# Designing a minibinder for the phosphocarrier protein NPr

Our target is the phosphocarrier protein NPr.

Target sequence: MIDTTVDVINKLGLHARASGKLIEVTTKFRSTIQIGKGDKLVDAKNILSLLMLGAGKGTTLRLVIDGADEEKALSEVQALFAAKFYEAD

Starting binder: SELEAFARKVLREAGFSPEEQERRLRENAALIELAGIEDEDERAQARVLLAIQVLYDRGDPGWRERFREGLALADEFREERRREREARRRARHQ

Modelled complex:
């Protein structure tokens, strides 16, 4: 089980398009993937949950991953956040 | 719009009756309001993503292809609206 953080550094934050990109990554893995603020974690494979989270630029989110492929999932999720969800703005 | 038509197509292909399709679309619209999403391009993308969530939840093997298709369509919608805004700006300055 991995319990760490990721930072929202893209201008628009975890808005609808960014949430869609995150789902595209998280659903590749069998691990459970939870993301949120403190103890309020949501399923990172559920679009409604991500939209309701609505994390803005500058937010530090907790990331909890548990499963056989958890290390690979962590690597790809971290890469996506660091790449600002491939947004030029 | 094309995005609403796509969302309805996804629900129809998942086996929902026309009545259930309309109910699901209304529920998703309410969820978008609850989430506080106001930008029209973002709302359009959310509609598509919420419709596809149904296929994912059911384990439908085609959900990933529909997901990519829906994201591409949402990007085209965003680009069309951007071009419309620029065209209006140019017309206002003539």
């Amino acid at each position: 089980m991995i319990d760490t953080t990721v930072d929202v550094i893209n201008k628009l934050g975890l808005h609808a398009r960014a949430s869609g990109k995150l789902i595209e990554v998280t659903t590749k893995f069998r691990s459970t993937i939870q993301i949120g603020k403190g103890d309020k974690l949501v399923d990172a494979k559920n679009i409604l949950s991500l939209l309701m989270l609505g994390a803005g630029k500058g937010t530090t989110l907790r990331l909890v991953i548990d499963g056989a492929d958890e290390e690979k999932a962590l690597s790809e999720v971290q890469a996506l956040f660091a790449a600002k969800f491939y947004e030029a703005d | 719009s094309e995005l609403e038509a796509f969302a309805r197509k996804v629900l129809r292909e998942a086996g929902f009756s026309p009545e259930e399709q309309e109910r699901r679309l209304r529920e998703n619209a309410a969820l978008i309001e609850l989430a506080g999403i106001e930008d029209e391009d973002e709302r359009a993308q959310a509609r598509v993503l919420l419709a596809i969530q149904v296929l994912y939840d059911r384990g439908d093997p085609g959900w990933r292809e529909r997901f990519r298709e829906g994201l591409a369509l949402a990007d085209e919608f965003r680009e069309e609206r951007r071009r419309e805004r620029e065209a209006r700006r140019r017309a206002r300055h003539q």

Every structure and binding effect here is predicted by a model, and none is an experimental finding.

## Binder helices 1, 2 and 4

We begin with E13M, in the binder's first helix, where Glu13 has no lasting contact with NPr. The mutation is predicted to be beneficial, so it enters our working design. Methionine doesn't engage the target either. Elsewhere, binder Glu42 gains a hydrogen bond to target His15 and binder Tyr56 leaves target Lys45, but these distant shifts offer no clear explanation.

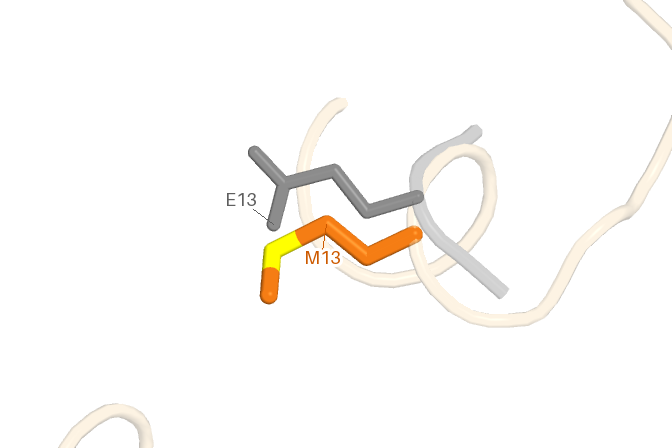
E13M has no target residue near enough to draw; in the close-ups, old side chains are gray, new ones orange and target residues blue. Here and below, any dashes link polar atoms that lie close in one sampled model; the discussion ignores those that don't recur across predictions.

Now take L34A, in helix 2, where the leucine rests against target Met52. Predicted affinity decreases. Alanine only grazes the methionine, so we have probably given up useful hydrophobic contact.

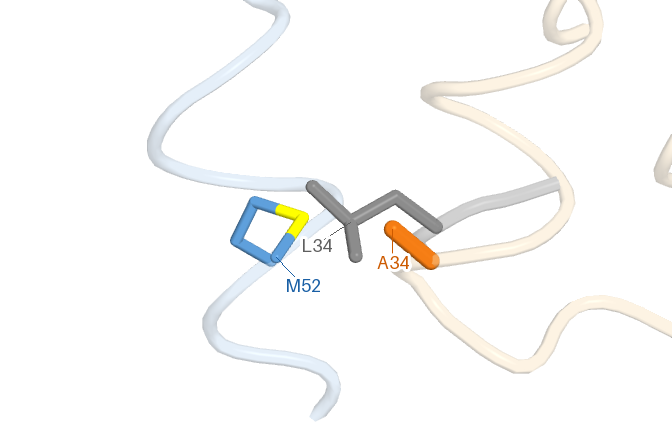
L34A beside target Met52.

Over in helix 4, we try R64T. Arg64 lies against target Thr27 and hydrogen-bonds to both its side chain and its backbone. This design is less likely to bind, by the model. Threonine makes no sustained contact with NPr; it can form hydrogen bonds, but seems too short to deliver them here.

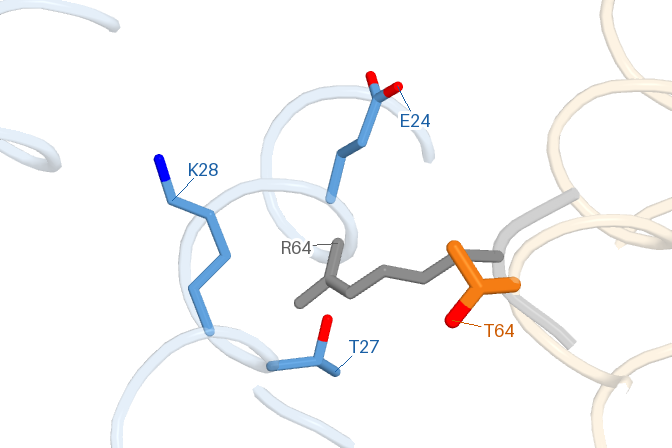
R64T with target Glu24, Thr27 and Lys28.

Back in helix 2, A35P replaces an alanine that just brushes target Leu51 and Met52. It is computed to be strongly unfavorable. The model cannot place this binder reliably, so we have no new contacts to read. Proline lacks the backbone NH that a helix uses for hydrogen bonding, and its ring may also crowd the spot.

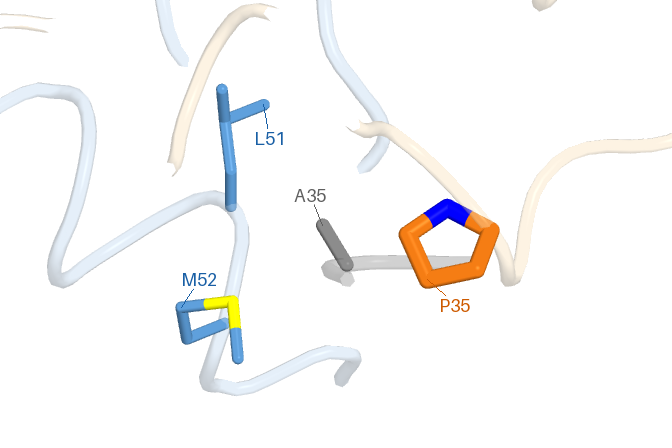
A35P, laid onto the earlier design's pose, with target Leu51 and Met52.

## Around target Ala16, Arg17 and Ile47

A46G removes a methyl group in helix 3 that lightly touches target Ala16 and Leu51. The change is predicted to be deleterious. Glycine keeps only a faint contact with Ala16, and its flexibility may loosen the helix as well.

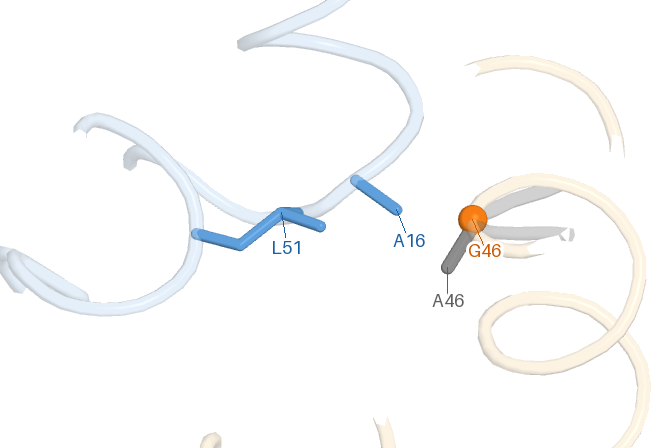
A46G near target Ala16 and Leu51.

Next comes a pair, Q53H/D75Y. Binder Gln53 sits against target Asn46 and Ile47, hydrogen-bonding to the Ile47 backbone, while binder Asp75 forms a salt bridge with target Arg17. Predicted affinity decreases sharply, and no dependable binding arrangement emerges. Histidine may miss the hydrogen bond, and tyrosine lacks the negative charge, but we can't divide the blame between them.

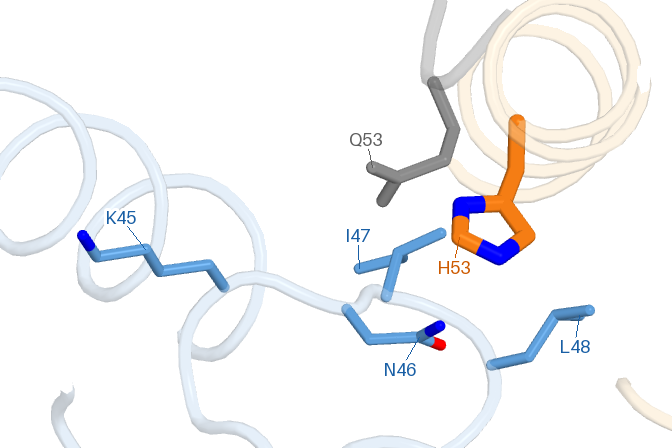
Q53H with target Lys45, Asn46, Ile47 and Leu48.

What about Q45D? The glutamine, in helix 3, leans on target Ala16 and Arg17. The design is more likely to bind, by the model, and becomes our working design. Aspartate stays against Arg17 and adds a salt bridge, so complementary charge is the likely benefit. Binder Leu49 also picks up target Ala16 and binder Leu71 meets Arg17, although the hydrogen bond from binder Glu42 to target His15 goes.

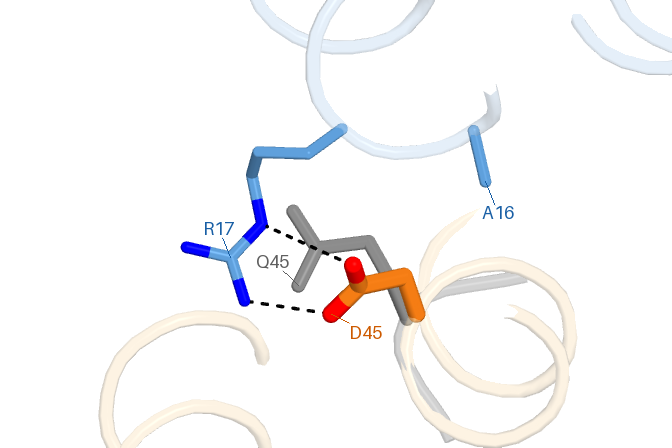
Q45D beside target Ala16 and Arg17.

With D45N, we swap that aspartate, paired with target Arg17, for a neutral side chain of nearly the same shape. This is computed to be unfavorable. Asparagine contacts target Ala16 and Arg17, and binder Glu42 gains hydrogen bonds, but the salt bridge is gone. That points to the charge as what matters.

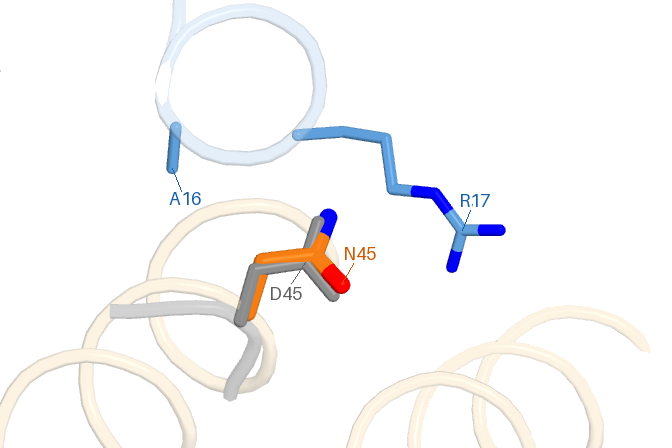
D45N beside target Ala16 and Arg17.

D45S puts a small hydroxyl side chain in place of the same Arg17-bound aspartate. Predicted affinity decreases. Serine hardly reaches target Ala16 or Arg17, and binder Leu49 and Leu71 lose the contacts they had gained. Polarity alone appears insufficient, and we keep Asp45.

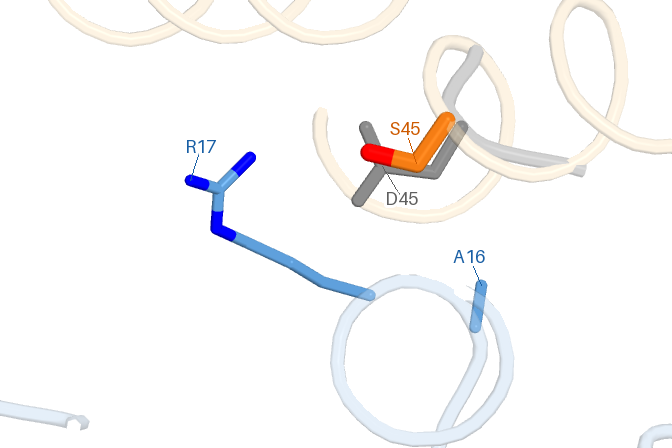
D45S beside target Ala16 and Arg17.

Now consider R43K/L71M. Binder Arg43, in helix 3, makes no regular contact with NPr, and binder Leu71, in helix 4, lies against target Arg17. The pair is predicted to be strongly beneficial, and both mutations join the working design. Lys43 stays off the target, Met71 still meets Arg17, and binder Leu50 loses target Leu48. Flexible methionine may fit better along the arginine, but the contacts don't explain so large a gain, and neither mutation is tested alone.

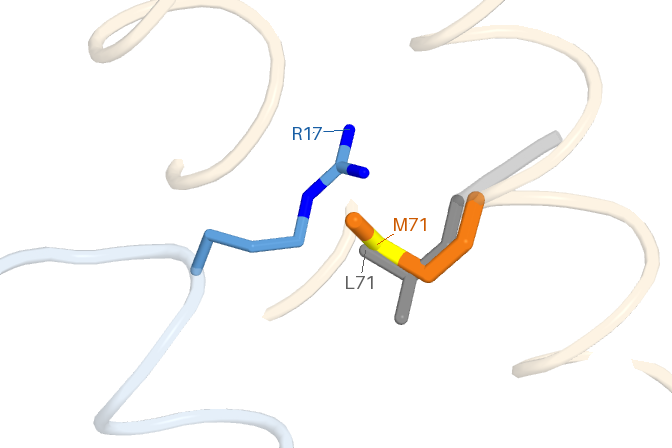
L71M beside target Arg17.

In Q53T/F67M, we change the glutamine that contacts target Asn46 and bonds to the Ile47 backbone, along with a phenylalanine covering target Gly20 and Glu24. By the model, this design is much less likely to bind. Thr53 touches Ile47 without the hydrogen bond, and Met67 keeps Glu24 but leaves Gly20. Binder Arg64 also loses its bond to the target Thr27 backbone. Either mutation could be responsible, and new contacts from binder Tyr56 apparently don't compensate.

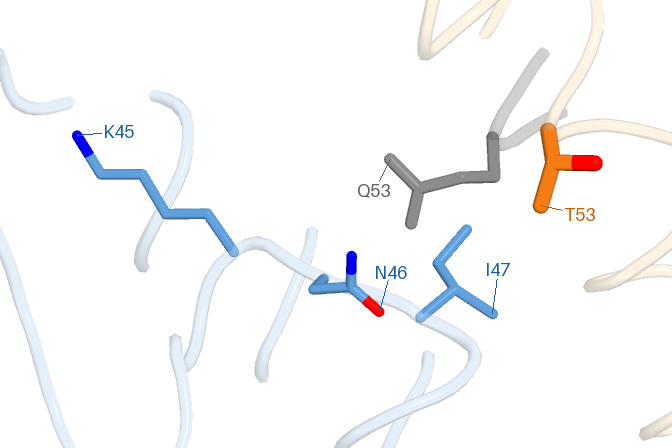
Q53T with target Lys45, Asn46 and Ile47.

## From target Leu51 across to Thr27

We return to helix 2 for A35N. In the working design, Ala35 nestles against target Leu51. The mutation is predicted to be strongly deleterious. Asparagine contacts target Met52 instead, and binder Leu34 loses its hold on that residue. A larger, polar group probably suits this hydrophobic patch poorly.

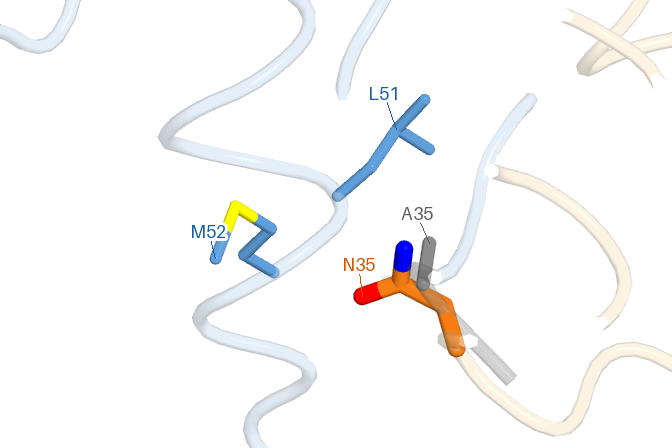
A35N with target Leu51 and Met52.

R78D reverses a charge in helix 4, where binder Arg78 sits close to the likewise positive target Arg17. The reversal is computed to be unfavorable. Asp78 does form a salt bridge with Arg17, but binder Asp45 no longer lies snugly against that arginine, and binder Arg64 loses a bond to the target Glu24 backbone. With Asp45 and Asp75 already nearby, another acid may simply compete with them.

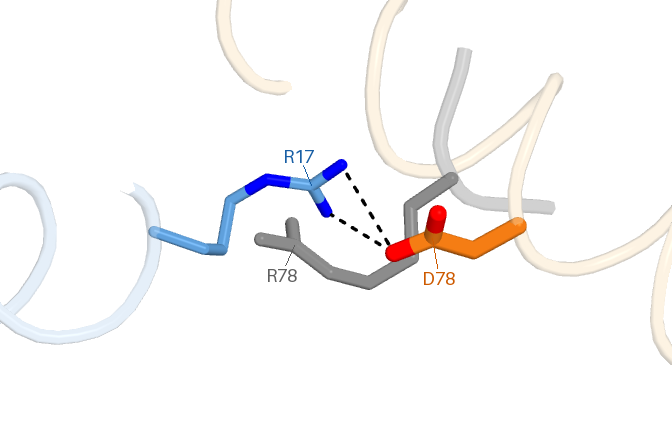
R78D beside target Arg17, with the old binder laid onto the new pose.

Next is E42V, in helix 3. The glutamate rests on target Ala16 and hydrogen-bonds to its backbone. We see a large decrease in predicted affinity. Valine only skims target His15 and Ala16, and its side chain cannot accept a hydrogen bond, which likely accounts for much of the loss.

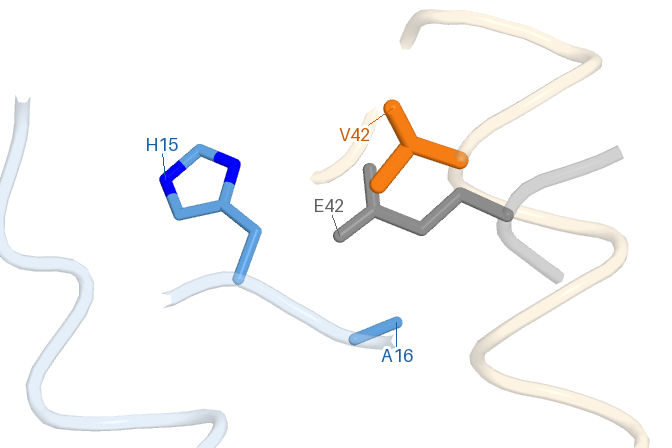
E42V with target His15 and Ala16.

E42D shortens that same Ala16-bound glutamate by a carbon and keeps its charge. The model makes this design less likely to bind. Yet aspartate preserves the backbone hydrogen bond to target Ala16 and adds one to target His15. The contacts don't explain the decline; perhaps glutamate's length allows a more relaxed geometry.

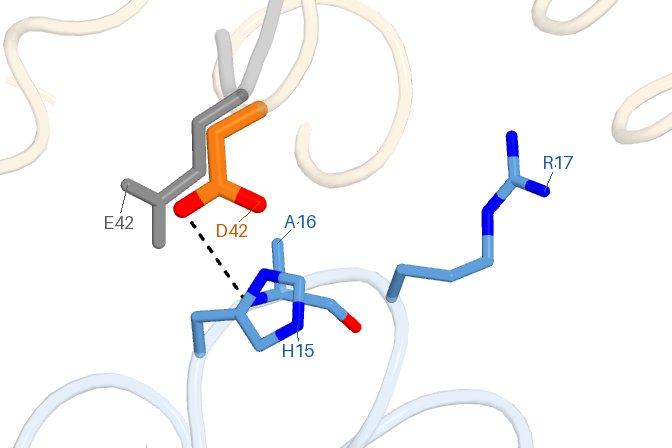
E42D with target His15, Ala16 and Arg17.

R64L puts a hydrophobic residue where the arginine now bonds to the backbones of target Glu24 and Thr27 and to the Thr27 side chain. It is predicted to be deleterious. Leucine merely brushes Glu24, and a new salt bridge from binder Arg68 to Glu24 doesn't make up the difference. Together with threonine, this suggests the position needs both reach and hydrogen-bond donors.

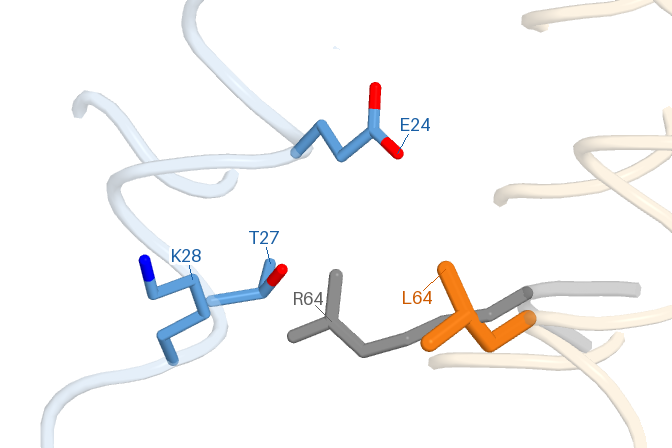
R64L with target Glu24, Thr27 and Lys28.

## Around target Gly20 and the helix bearing Ile47

L49I exchanges one isomer for another in helix 3, where leucine fits among target Ala16, Gly20 and Ile47. Predicted affinity decreases steeply. Isoleucine touches the same residues, so the contacts alone give no reason. Its branch next to the backbone may fit this site, or the helix, less comfortably.

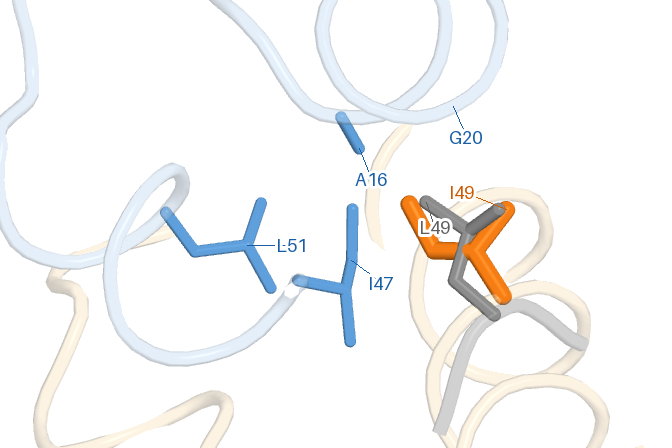
L49I with target Ala16, Gly20, Ile47 and Leu51.

A35W brings a large aromatic ring to the alanine that sits against target Leu51. The result is computed to be highly unfavorable. Tryptophan reaches target Leu48 and Leu51, but binder Leu31 loses Leu48, binder Leu34 loses target Met52, and binder Glu42 loses its bond to target Ala16. The ring seems to push its neighbors away. Taken with proline and asparagine, it suggests that there is little room here.

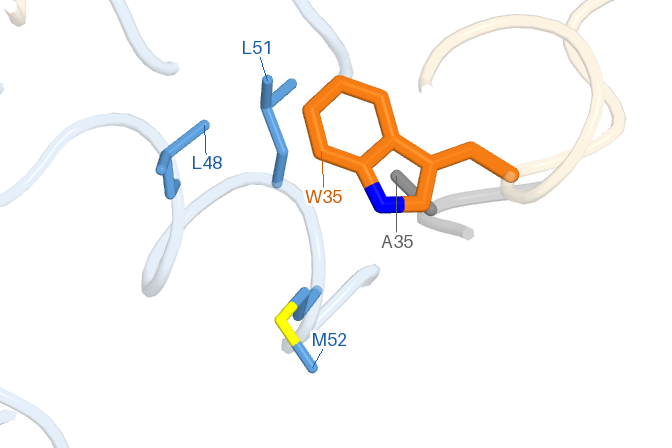
A35W with target Leu48, Leu51 and Met52.

Q53T/R78L replaces both the glutamine bonded to the target Ile47 backbone and the arginine near target Arg17. The design is far less likely to bind, by the model, which finds no trustworthy placement for it. Every design that replaces Gln53 fares much worse, making its hydrogen bond a plausible factor, but each also carries another mutation.

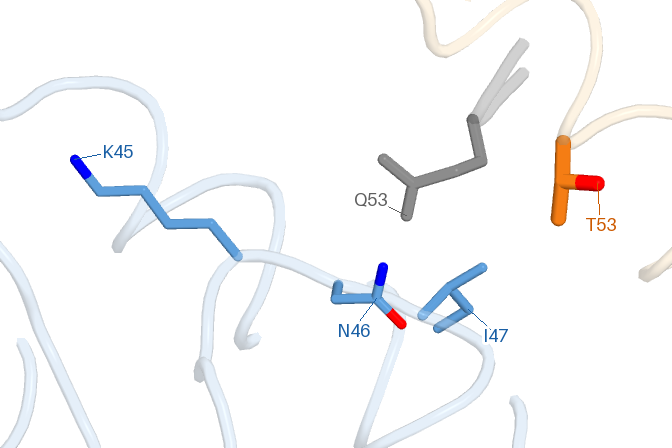
Q53T, laid onto the earlier design's pose, with target Lys45, Asn46 and Ile47.

## The whole interface

Our best design carries E13M/R43K/Q45D/L71M. It is predicted to be far more likely to bind than the start, and the model is confident in its interface.

Final binder: SELEAFARKVLRMAGFSPEEQERRLRENAALIELAGIEDEDEKADARVLLAIQVLYDRGDPGWRERFREGMALADEFREERRREREARRRARHQ

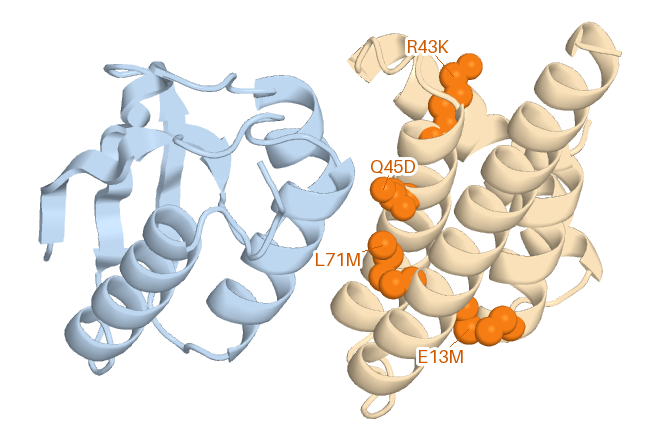
The final complex, with NPr pale blue, the binder pale orange and side chains that differ from the start as orange spheres.

So what does NPr want? Around target Arg17, the predictions favor acids at binder positions 45 and 75, with the clearest evidence for Asp45. Met71 lies alongside, though its predicted benefit can't be separated from that of Lys43. A further acid at 78 is disfavored.

They also favor long polar side chains that reach the target's backbone: Glu42 to Ala16, Arg64 to Glu24 and Thr27, and probably Gln53 to Ile47.

On the hydrophobic surface, the model prefers binder Leu49 against target Ala16, Gly20 and Ile47, binder Leu34 against target Met52, and small alanines at binder positions 35 and 46. The binder's Leu31, Tyr56, Trp63 and Phe67 complete the interface, though none is mutated on its own.

The predictions argue against bulk, polarity or proline at binder position 35, glycine at 46, isoleucine at 49, a neutral residue at 45, and shorter side chains at 34, 42 and 64. Above all, they favor fit: a new contact is often outweighed when its neighbors lose theirs.